Q: The target is the TrmB N-terminal domain-containing transcription regulator from unclassified Candidatus Micrarchaeota, and the binder is an antibody Fv.

Target: MSLSFACKPFDLDEVVRCGLGLSKSEMRVFSASLRHAEFNASGLAQRLGLDRTTVQKAASKLLAKGLLKRLQRNRDGGGYEYVYAAPSKTVVRERVRVIAGEWFKAVDAGLEGWP

Starting design: VH: QVQLQESGAELVRPGASVKLSCKASGYTFTSHSMNWVKQRPGQGLEWIGNIIPRNGDTNYNQKFKDKATLTVDKSSNTAYIQLSSPTSEDSAVYYCTRVSVEEDYWGQGTTLTVSA VL: DIQLTQSPALMSASPGEKVTMTCSASSSDLEIYWYQQKPRSSPKPWIYLTSNLESGVPARFSGSGSGTSYSLTISSMEAEDAATYYCQQGYSLPDTFGGGTKLELK

Computed backbone of the complex, before any changes:
């Protein structure tokens, strides 16, 4: 049986984006975290052509979902800055698996009254 | 100043595993991903995969997952690509590239020739 | 995998001519990067995020595009511009490159 989701052919990237509840810009920030070891919001915003505020909001959402970690780096002369990094690949994959399992459970429960 | 110094040209027989290196300097090695790109004569560029030096996580282009193994040695700031069971199809220039949100840097390339 | 198709594969231009080459993508809303490569040299980052020139790139170069269609333009060809140009997307893994456009001096 060919696999479809939302009346479209299966596309793991879109399943991940939708499953994690991410907008396109949030997914761009998350995808960048998979390419880079560390990044700060200003540097990533420049690289992606996004407002710094947009990247900061996306990072906050990703932090809340456990899809980013935040590290504080001290600066010479006082003050600090935040850098971000993705959690391990194992952690990210497990998050996606949990979400996919919850979708299956919801479908299965809904079938009790279908049609 | 960021520098990526790749190992010298290699000539190997088919089937003899080979390991190419990329020594990084001028930046904090664990803060930036390292990527590998293959270029065959007249055939353009193919991304092989990357490695995150902090934890060793890798992402591979599916085409190369059974051919290439990416590793790092954090103590020497060196990234490696090992090619298993080389064939003439693996004759190419191999580049390491440091990818970051600010700038990308490319090594000079290592020519691998797999002789029949 | 996102496919990038560059055209033309080969082109020639005389000094002073306007040059335009294209990169077509199988998916929209991409980050497109351009590289210049001369013989026996590694690719050099040239344009990032579709339209931003890397440091040291002459102002006669420009990049544009959106959706699935992107281009690199040289407003007035110079001899040093003869090279092969590659587009690349870095939106999703695996990263992919176009097949290249070889630009020769006529």
């Amino acid at each position: 049986m060919s696999l479809s989701f939302a009346c479209k052919p299966f596309d793991l990237d879109e399943v991940v984006r939708c499953g994690l509840g991410l907008s396109k810009s949030e997914m761009r920030v998350f995808s960048a975290s998979l390419r880079h070891a560390e990044f700060n919001a200003s540097g990533l915003a420049q690289r992606l052509g996004l407002d710094r505020t947009t990247v900061q909001k996306a990072a906050s959402k990703l932090l809340a979902k456990g899809l980013l970690k935040r590290l504080q780096r001290n600066r010479d002369g006082g003050g600090y800055e935040y850098v971000y990094a993705a959690p391990s690949k194992t952690v990210v994959r497990e998050r996606v698996r949990v979400i996919a399992g919850e979708w299956f459970k919801a479908v299965d429960a809904g079938l009790e009254g279908w049609p | 100043q960021v520098q990526l110094q790749e190992s010298g040209a290699e000539l190997v027989r088919p089937g003899a595993s080979v390991k190419l290196s990329c020594k990084a300097s001028g930046y904090t090695f664990t803060s930036h991903s390292m990527n590998w790109v293959k270029q065959r004569p007249g055939q353009g560029l193919e991304w092989i995969g990357n490695i995150i030096p902090r934890n060793g996580d890798t992402n591979y282009n599916q085409k190369f997952k059974d051919k290439a193994t990416l590793t790092v040695d954090k103590s020497s700031n060196t990234a490696y690509i090992q090619l298993s069971s080389p064939t003439s199809e693996d004759s190419a220039v191999y580049y390491c590239t440091r990818v970051s949100v600010e700038e990308d840097y490319w090594g000079q390339g290592t020519t691998l020739t797999v002789s029949a | 995998d996102i496919q990038l198709t560059q055209s033309p594969a080969l082109m020639s231009a005389s000094p002073g001519e306007k040059v335009t080459m294209t990169c077509s993508a199988s998916s929209s809303d991409l980050e497109i990067y351009w590289y210049q490569q001369k013989p026996r040299s590694s690719p050099k980052p040239w344009i990032y995020l579709t339209s931003n020139l890397e440091s040291g790139v002459p102002a006669r170069f420009s990049g544009s595009g959106s959706g699935t269609s992107y281009s690199l333009t040289i407003s007035s060809m110079e001899a040093e511009d003869a090279a092969t140009y590659y587009c690349q997307q870095g939106y999703s893994l695996p990263d992919t490159f176009g097949g290249g456009t070889k630009l020769e001096l006529k």

How does this design sit?

A: All structures and outcomes here are computed predictions, not measurements. Numbering runs sequentially along each chain.

Heavy-chain V101 rests against target H36, F39, G43 and L44. Salt bridges join heavy-chain R54 to target E38, heavy-chain D104 to target R47, and light-chain D95 to target R35. Heavy-chain CDR-H2 also reaches target K89. This design is our first reference, the best so far against which each variant is compared.

Q: Heavy-chain V99 grazes target R35, H36 and R47, while light-chain D95 pairs with that R35. Would swapping the reference for heavy-chain V99I + light-chain D95N improve binding?

A: No, a large setback is predicted, with no reliable bound structure. Neutralizing the aspartate probably costs its salt bridge, though the substitutions aren't tested separately.

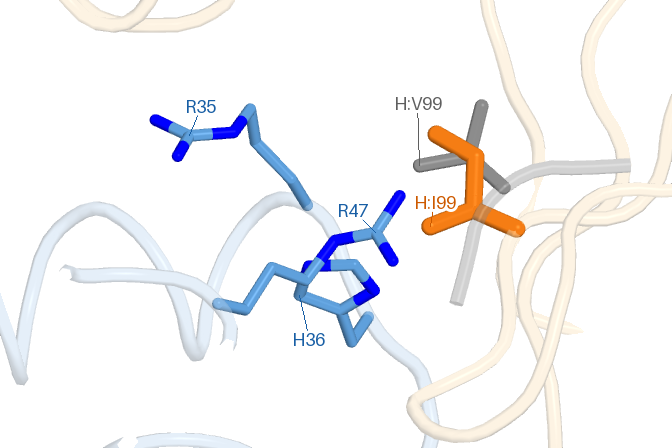
Heavy-chain V99I near target R35, H36 and R47, with the old side chain gray, the new one orange and target residues blue. In every panel, a dashed line is a polar contact in that particular model; the text counts only contacts that most of the models share.

Q: Heavy-chain I52 lies against target A37. Does I52V weaken or strengthen the grip?

A: It weakens the predicted grip and leaves the placement uncertain. Valine is one carbon smaller and may fall short of the alanine.

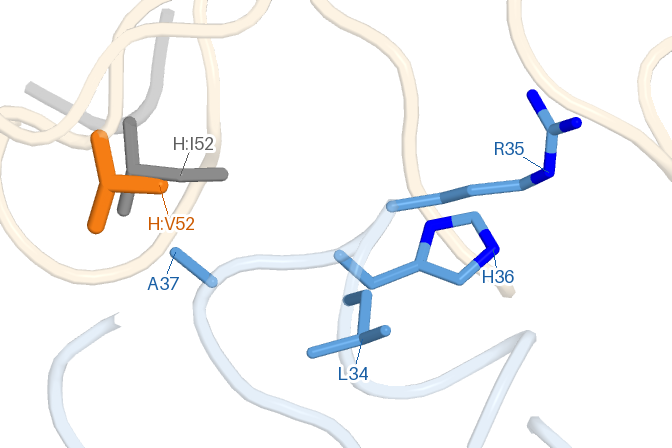
Heavy-chain I52V with target L34, R35, H36 and A37.

Q: Heavy-chain S33 hydrogen-bonds to the backbone of target R35. Does S33Y weaken or strengthen the association?

A: The computed association is far weaker, and no convincing arrangement emerges. A bulky ring likely cannot fit where serine approaches the backbone.

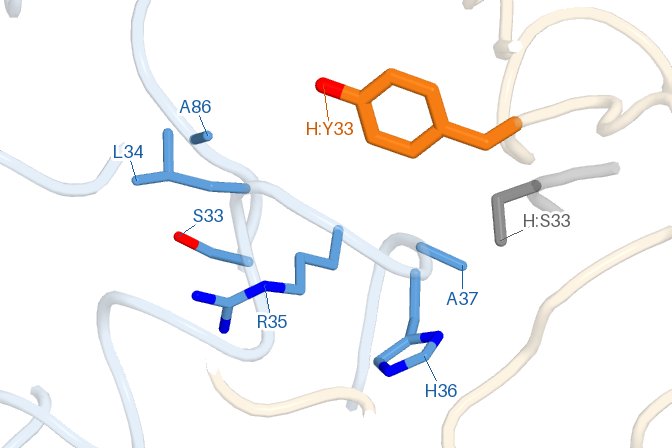
Heavy-chain S33Y with target L34, R35, H36 and A37.

Q: Light-chain S92 has no lasting target contact. Would adopting S92N be an improvement?

A: No, it's predicted to be a lateral change, so the reference stays. Asparagine only brushes target D13, apparently too lightly to matter.

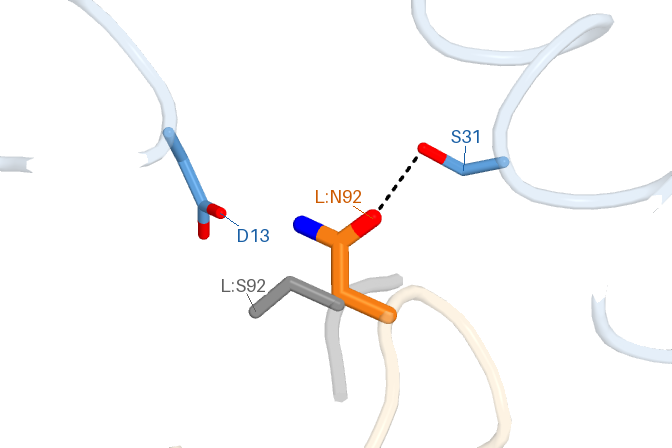
Light-chain S92N with target D13 and S31.

Q: Heavy-chain T28 makes no consistent contact, and heavy-chain H32 just reaches target A37. Does T28S + H32I loosen or tighten the grip?

A: It loosens the modelled grip, and the binding position becomes unclear. Those sparse contacts don't explain the loss.

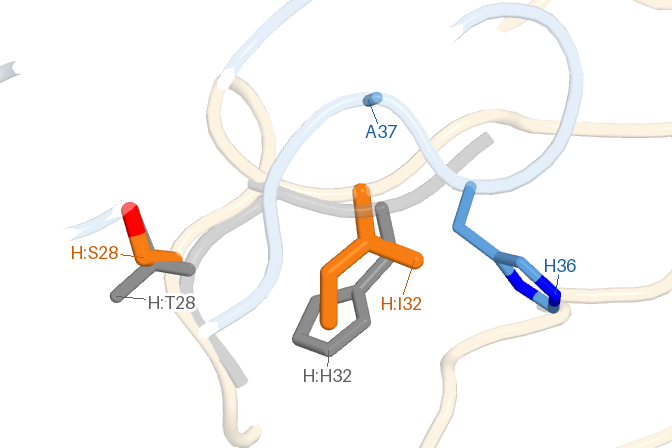
Heavy-chain T28S + H32I with target H36 and A37.

Q: Heavy-chain S33 bonds to target R35's backbone, while heavy-chain D57 leans on target K89 and bonds to its backbone. What does S33N + D57Y do to the association?

A: It greatly weakens the predicted association, leaving no trustworthy pose. Both substitutions enlarge hydrogen-bonding residues, and either could disturb the fit.

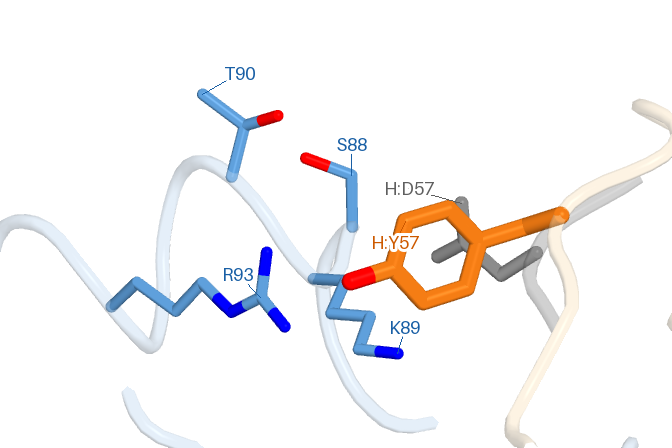
Heavy-chain D57Y, laid onto the reference pose, with target S88, K89, T90 and R93.

Q: Heavy-chain S31 skims target A37 and E38, and heavy-chain I52 sits against that alanine. Would switching to S31P + I52L help?

A: No, the prediction is a large setback with unresolved contacts. Proline may distort its loop, or leucine's different branching may suit the alanine poorly.

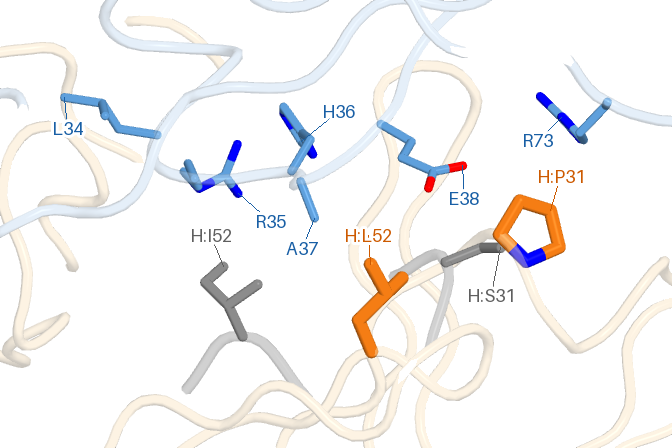
Heavy-chain S31P + I52L with target H36, A37, E38 and R73.

Q: Heavy-chain N59 hydrogen-bonds to target K89, while light-chain S92 lacks a steady partner. Does heavy-chain N59G + light-chain S92F weaken or strengthen the grip?

A: The expected grip is far weaker, with no dependable placement. Glycine may loosen CDR-H2, or phenylalanine may crowd the interface.

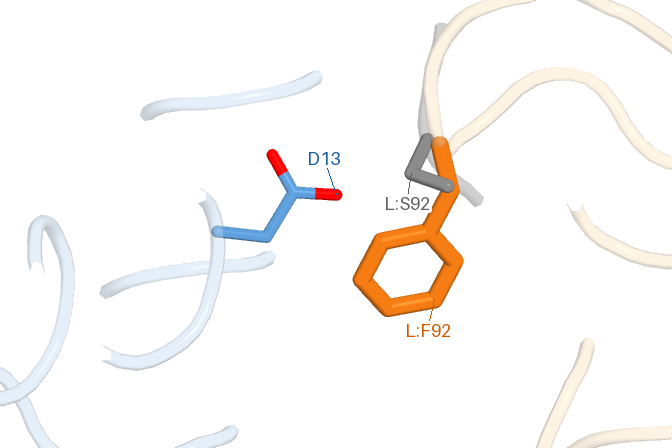
Light-chain S92F, laid onto the reference pose, with target D13.

Q: Light-chain D95 forms a salt bridge with target R35. Does D95T alone weaken or strengthen the association?

A: It sharply weakens the computed association, and the pose is uncertain. Both variants that remove this charge fare badly, suggesting that the arginine needs its acidic partner.

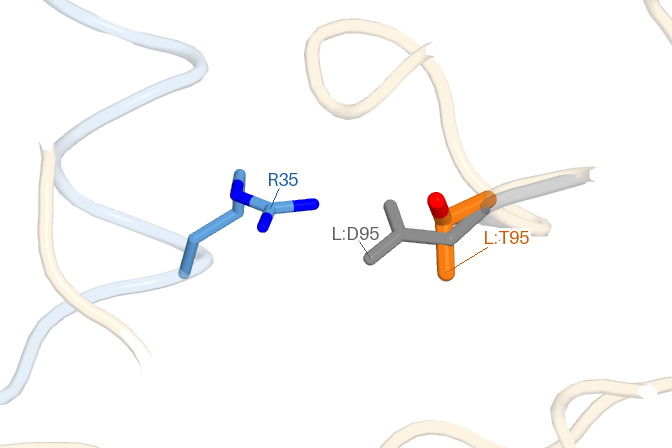
Light-chain D95T, laid onto the reference pose, with target R35.

Q: Heavy-chain T58 hydrogen-bonds through its backbone to target K89, and light-chain S92 has no regular contact. Would heavy-chain T58P + light-chain S92H improve on the reference?

A: No, it's a large predicted setback without a clear binding mode. Proline may reshape the backbone that meets the lysine, although histidine could contribute.

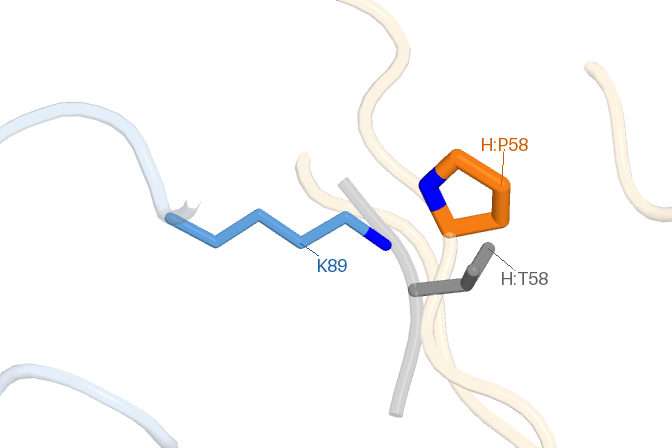
Heavy-chain T58P with target K89.

Q: Does heavy-chain N59R, replacing the asparagine bonded to target K89, loosen or tighten the grip?

A: It tightens the predicted grip and becomes the reference. The arginine settles against target L34 instead, its long side chain plausibly offering more packing surface.

Other contacts shift too. Target R47 trades heavy-chain S100 and light-chain Y33 for packing with light-chain Y48 and a salt bridge with light-chain E54. Light-chain S92 gains a hydrogen bond to target D13, while light-chain E31 leaves target L48.

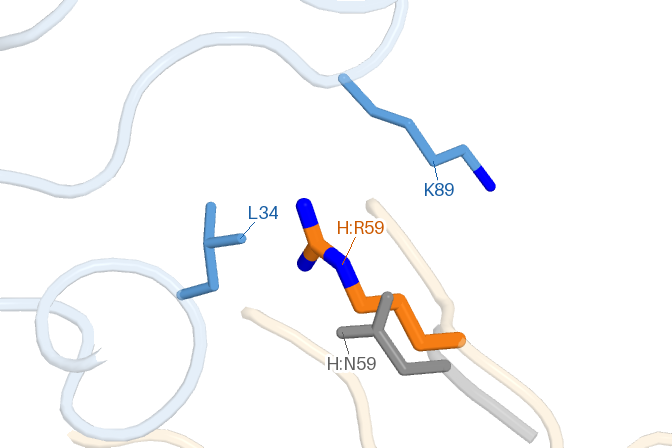
Heavy-chain N59R with target L34 and K89.

Q: Light-chain E54 now pairs with target R47. Does E54R weaken or strengthen the association?

A: Neither, by prediction, so it isn't kept. The new arginine finds no stable partner, light-chain Y33 replaces light-chain Y48 against target R47, and light-chain S92 loses its bond. The salt bridge seems dispensable.

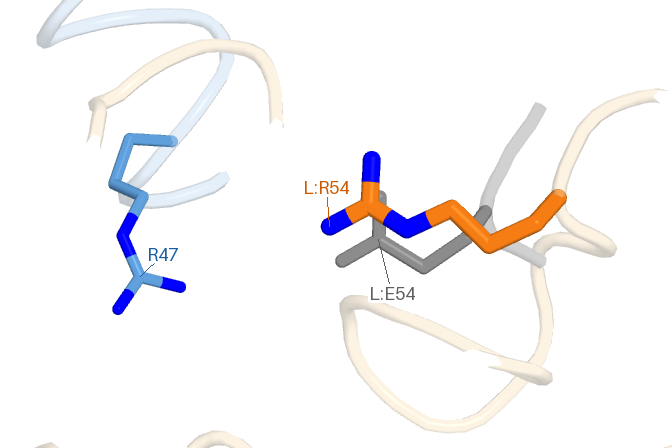
Light-chain E54R with target R47.

Q: In this reference, heavy-chain S31 hydrogen-bonds to target E38, and light-chain S92 to target D13. Would heavy-chain S31D + light-chain S92G be an improvement?

A: No, a setback is predicted. Aspartate puts negative charge beside target E38, glycine merely brushes target D13 and R35, and light-chain Y48 and E54 lose target R47. Charge repulsion is a plausible cause, but glycine's share is unknown.

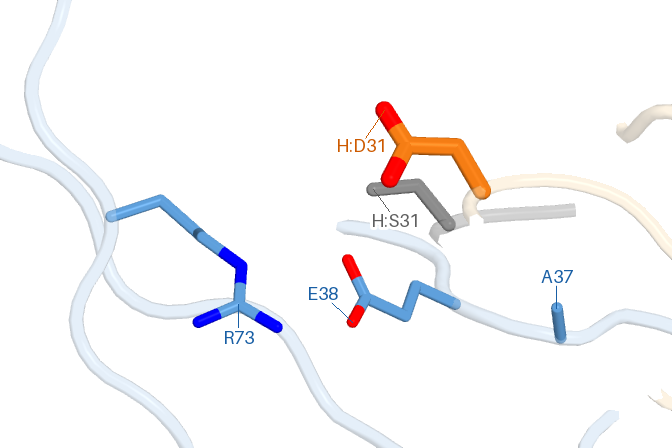
Heavy-chain S31D with target A37, E38 and R73.

Q: Heavy-chain N55 grazes target S88, and light-chain G90 bonds through its backbone to target R35. Does heavy-chain N55D + light-chain G90E weaken or strengthen the grip?

A: It strengthens the modelled grip, and both substitutions join the reference. The glutamate keeps the backbone bond, lies along target R35 and forms a salt bridge with target R47. The aspartate only skims target K69. Hydrogen bonds also appear from heavy-chain T58 to target K89, and from heavy-chain S100 and light-chain Y33 to target R47.

An acid reaching both arginines looks the likelier contributor, though neither substitution is isolated.

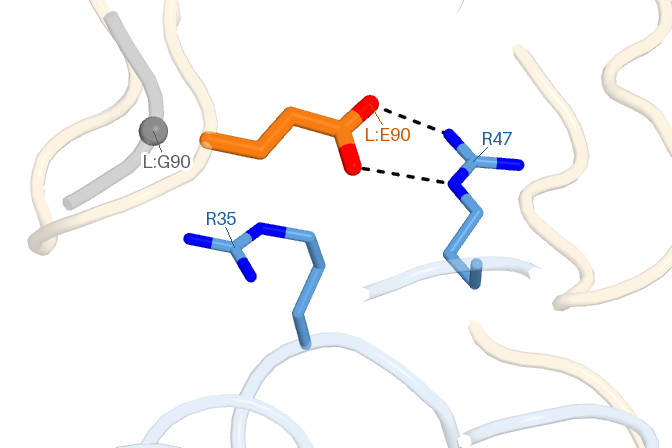
Light-chain G90E with target R35 and R47.

Q: Heavy-chain S31 now lightly touches target A37, E38 and R73, while heavy-chain D57 still leans on target K89 and bonds to its backbone. Does S31R + D57M weaken or strengthen the association?

A: It strengthens the predicted association, and both are kept. The arginine forms a salt bridge with target E38 and packs against it and target R73, despite the latter's like charge. Methionine stays against target K89 without the hydrogen bond.

Heavy-chain R54 and R59 gain bonds to the backbones of target A37 and L34, respectively, while heavy-chain T58's added bond and some light-chain packing disappear. Complementing target E38's charge may help, as may methionine's nonpolar contact with the lysine, but the credit can't be divided.

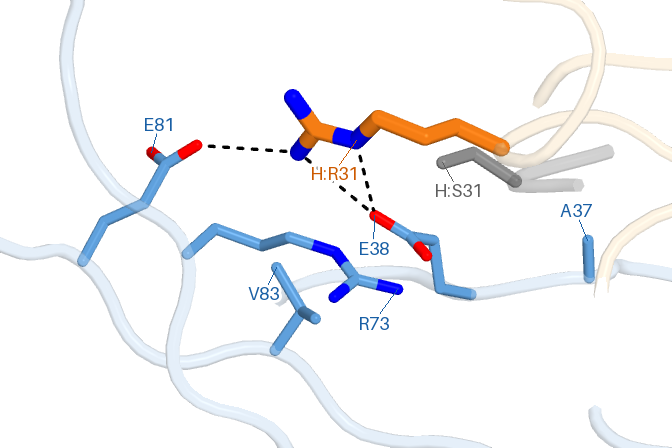
Heavy-chain S31R with target A37, E38 and R73.

Q: Which design is best overall?

A: The one carrying heavy-chain S31R + N55D + D57M + N59R and light-chain G90E. It is predicted to bind far better than the start, with a confidently modelled interface.

Final design: VH: QVQLQESGAELVRPGASVKLSCKASGYTFTRHSMNWVKQRPGQGLEWIGNIIPRDGMTRYNQKFKDKATLTVDKSSNTAYIQLSSPTSEDSAVYYCTRVSVEEDYWGQGTTLTVSA VL: DIQLTQSPALMSASPGEKVTMTCSASSSDLEIYWYQQKPRSSPKPWIYLTSNLESGVPARFSGSGSGTSYSLTISSMEAEDAATYYCQQEYSLPDTFGGGTKLELK

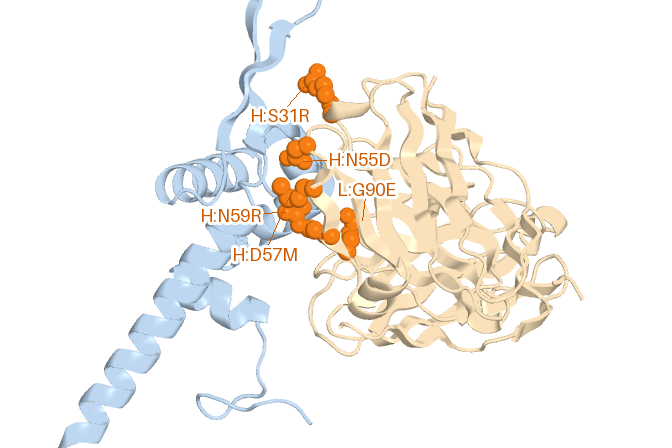
The final complex, with the target pale blue, the binder pale orange and side chains that differ from the start as orange spheres.

Q: What does this target want from a binder?

A: The predictions favor acids facing target R35 and R47, at light-chain 95 and 90 and heavy-chain 104, with the clearest evidence for light-chain D95. Target E38 is met by arginines at heavy-chain 31 and 54.

On the heavy chain, they also favor small, polar S33 against the target backbone, isoleucine at 52 against target A37, and long R59 against target L34. Heavy-chain V101 supplies nonpolar packing, though it, R54 and D104 are never varied. Heavy-chain R31 and M57 and light-chain E90 are supported only by paired substitutions.

The predictions argue against neutralizing light-chain D95, shortening heavy-chain I52 or adding bulk at heavy-chain 33. More tentatively, avoid proline at heavy-chain 31 or 58, and an acid beside target E38.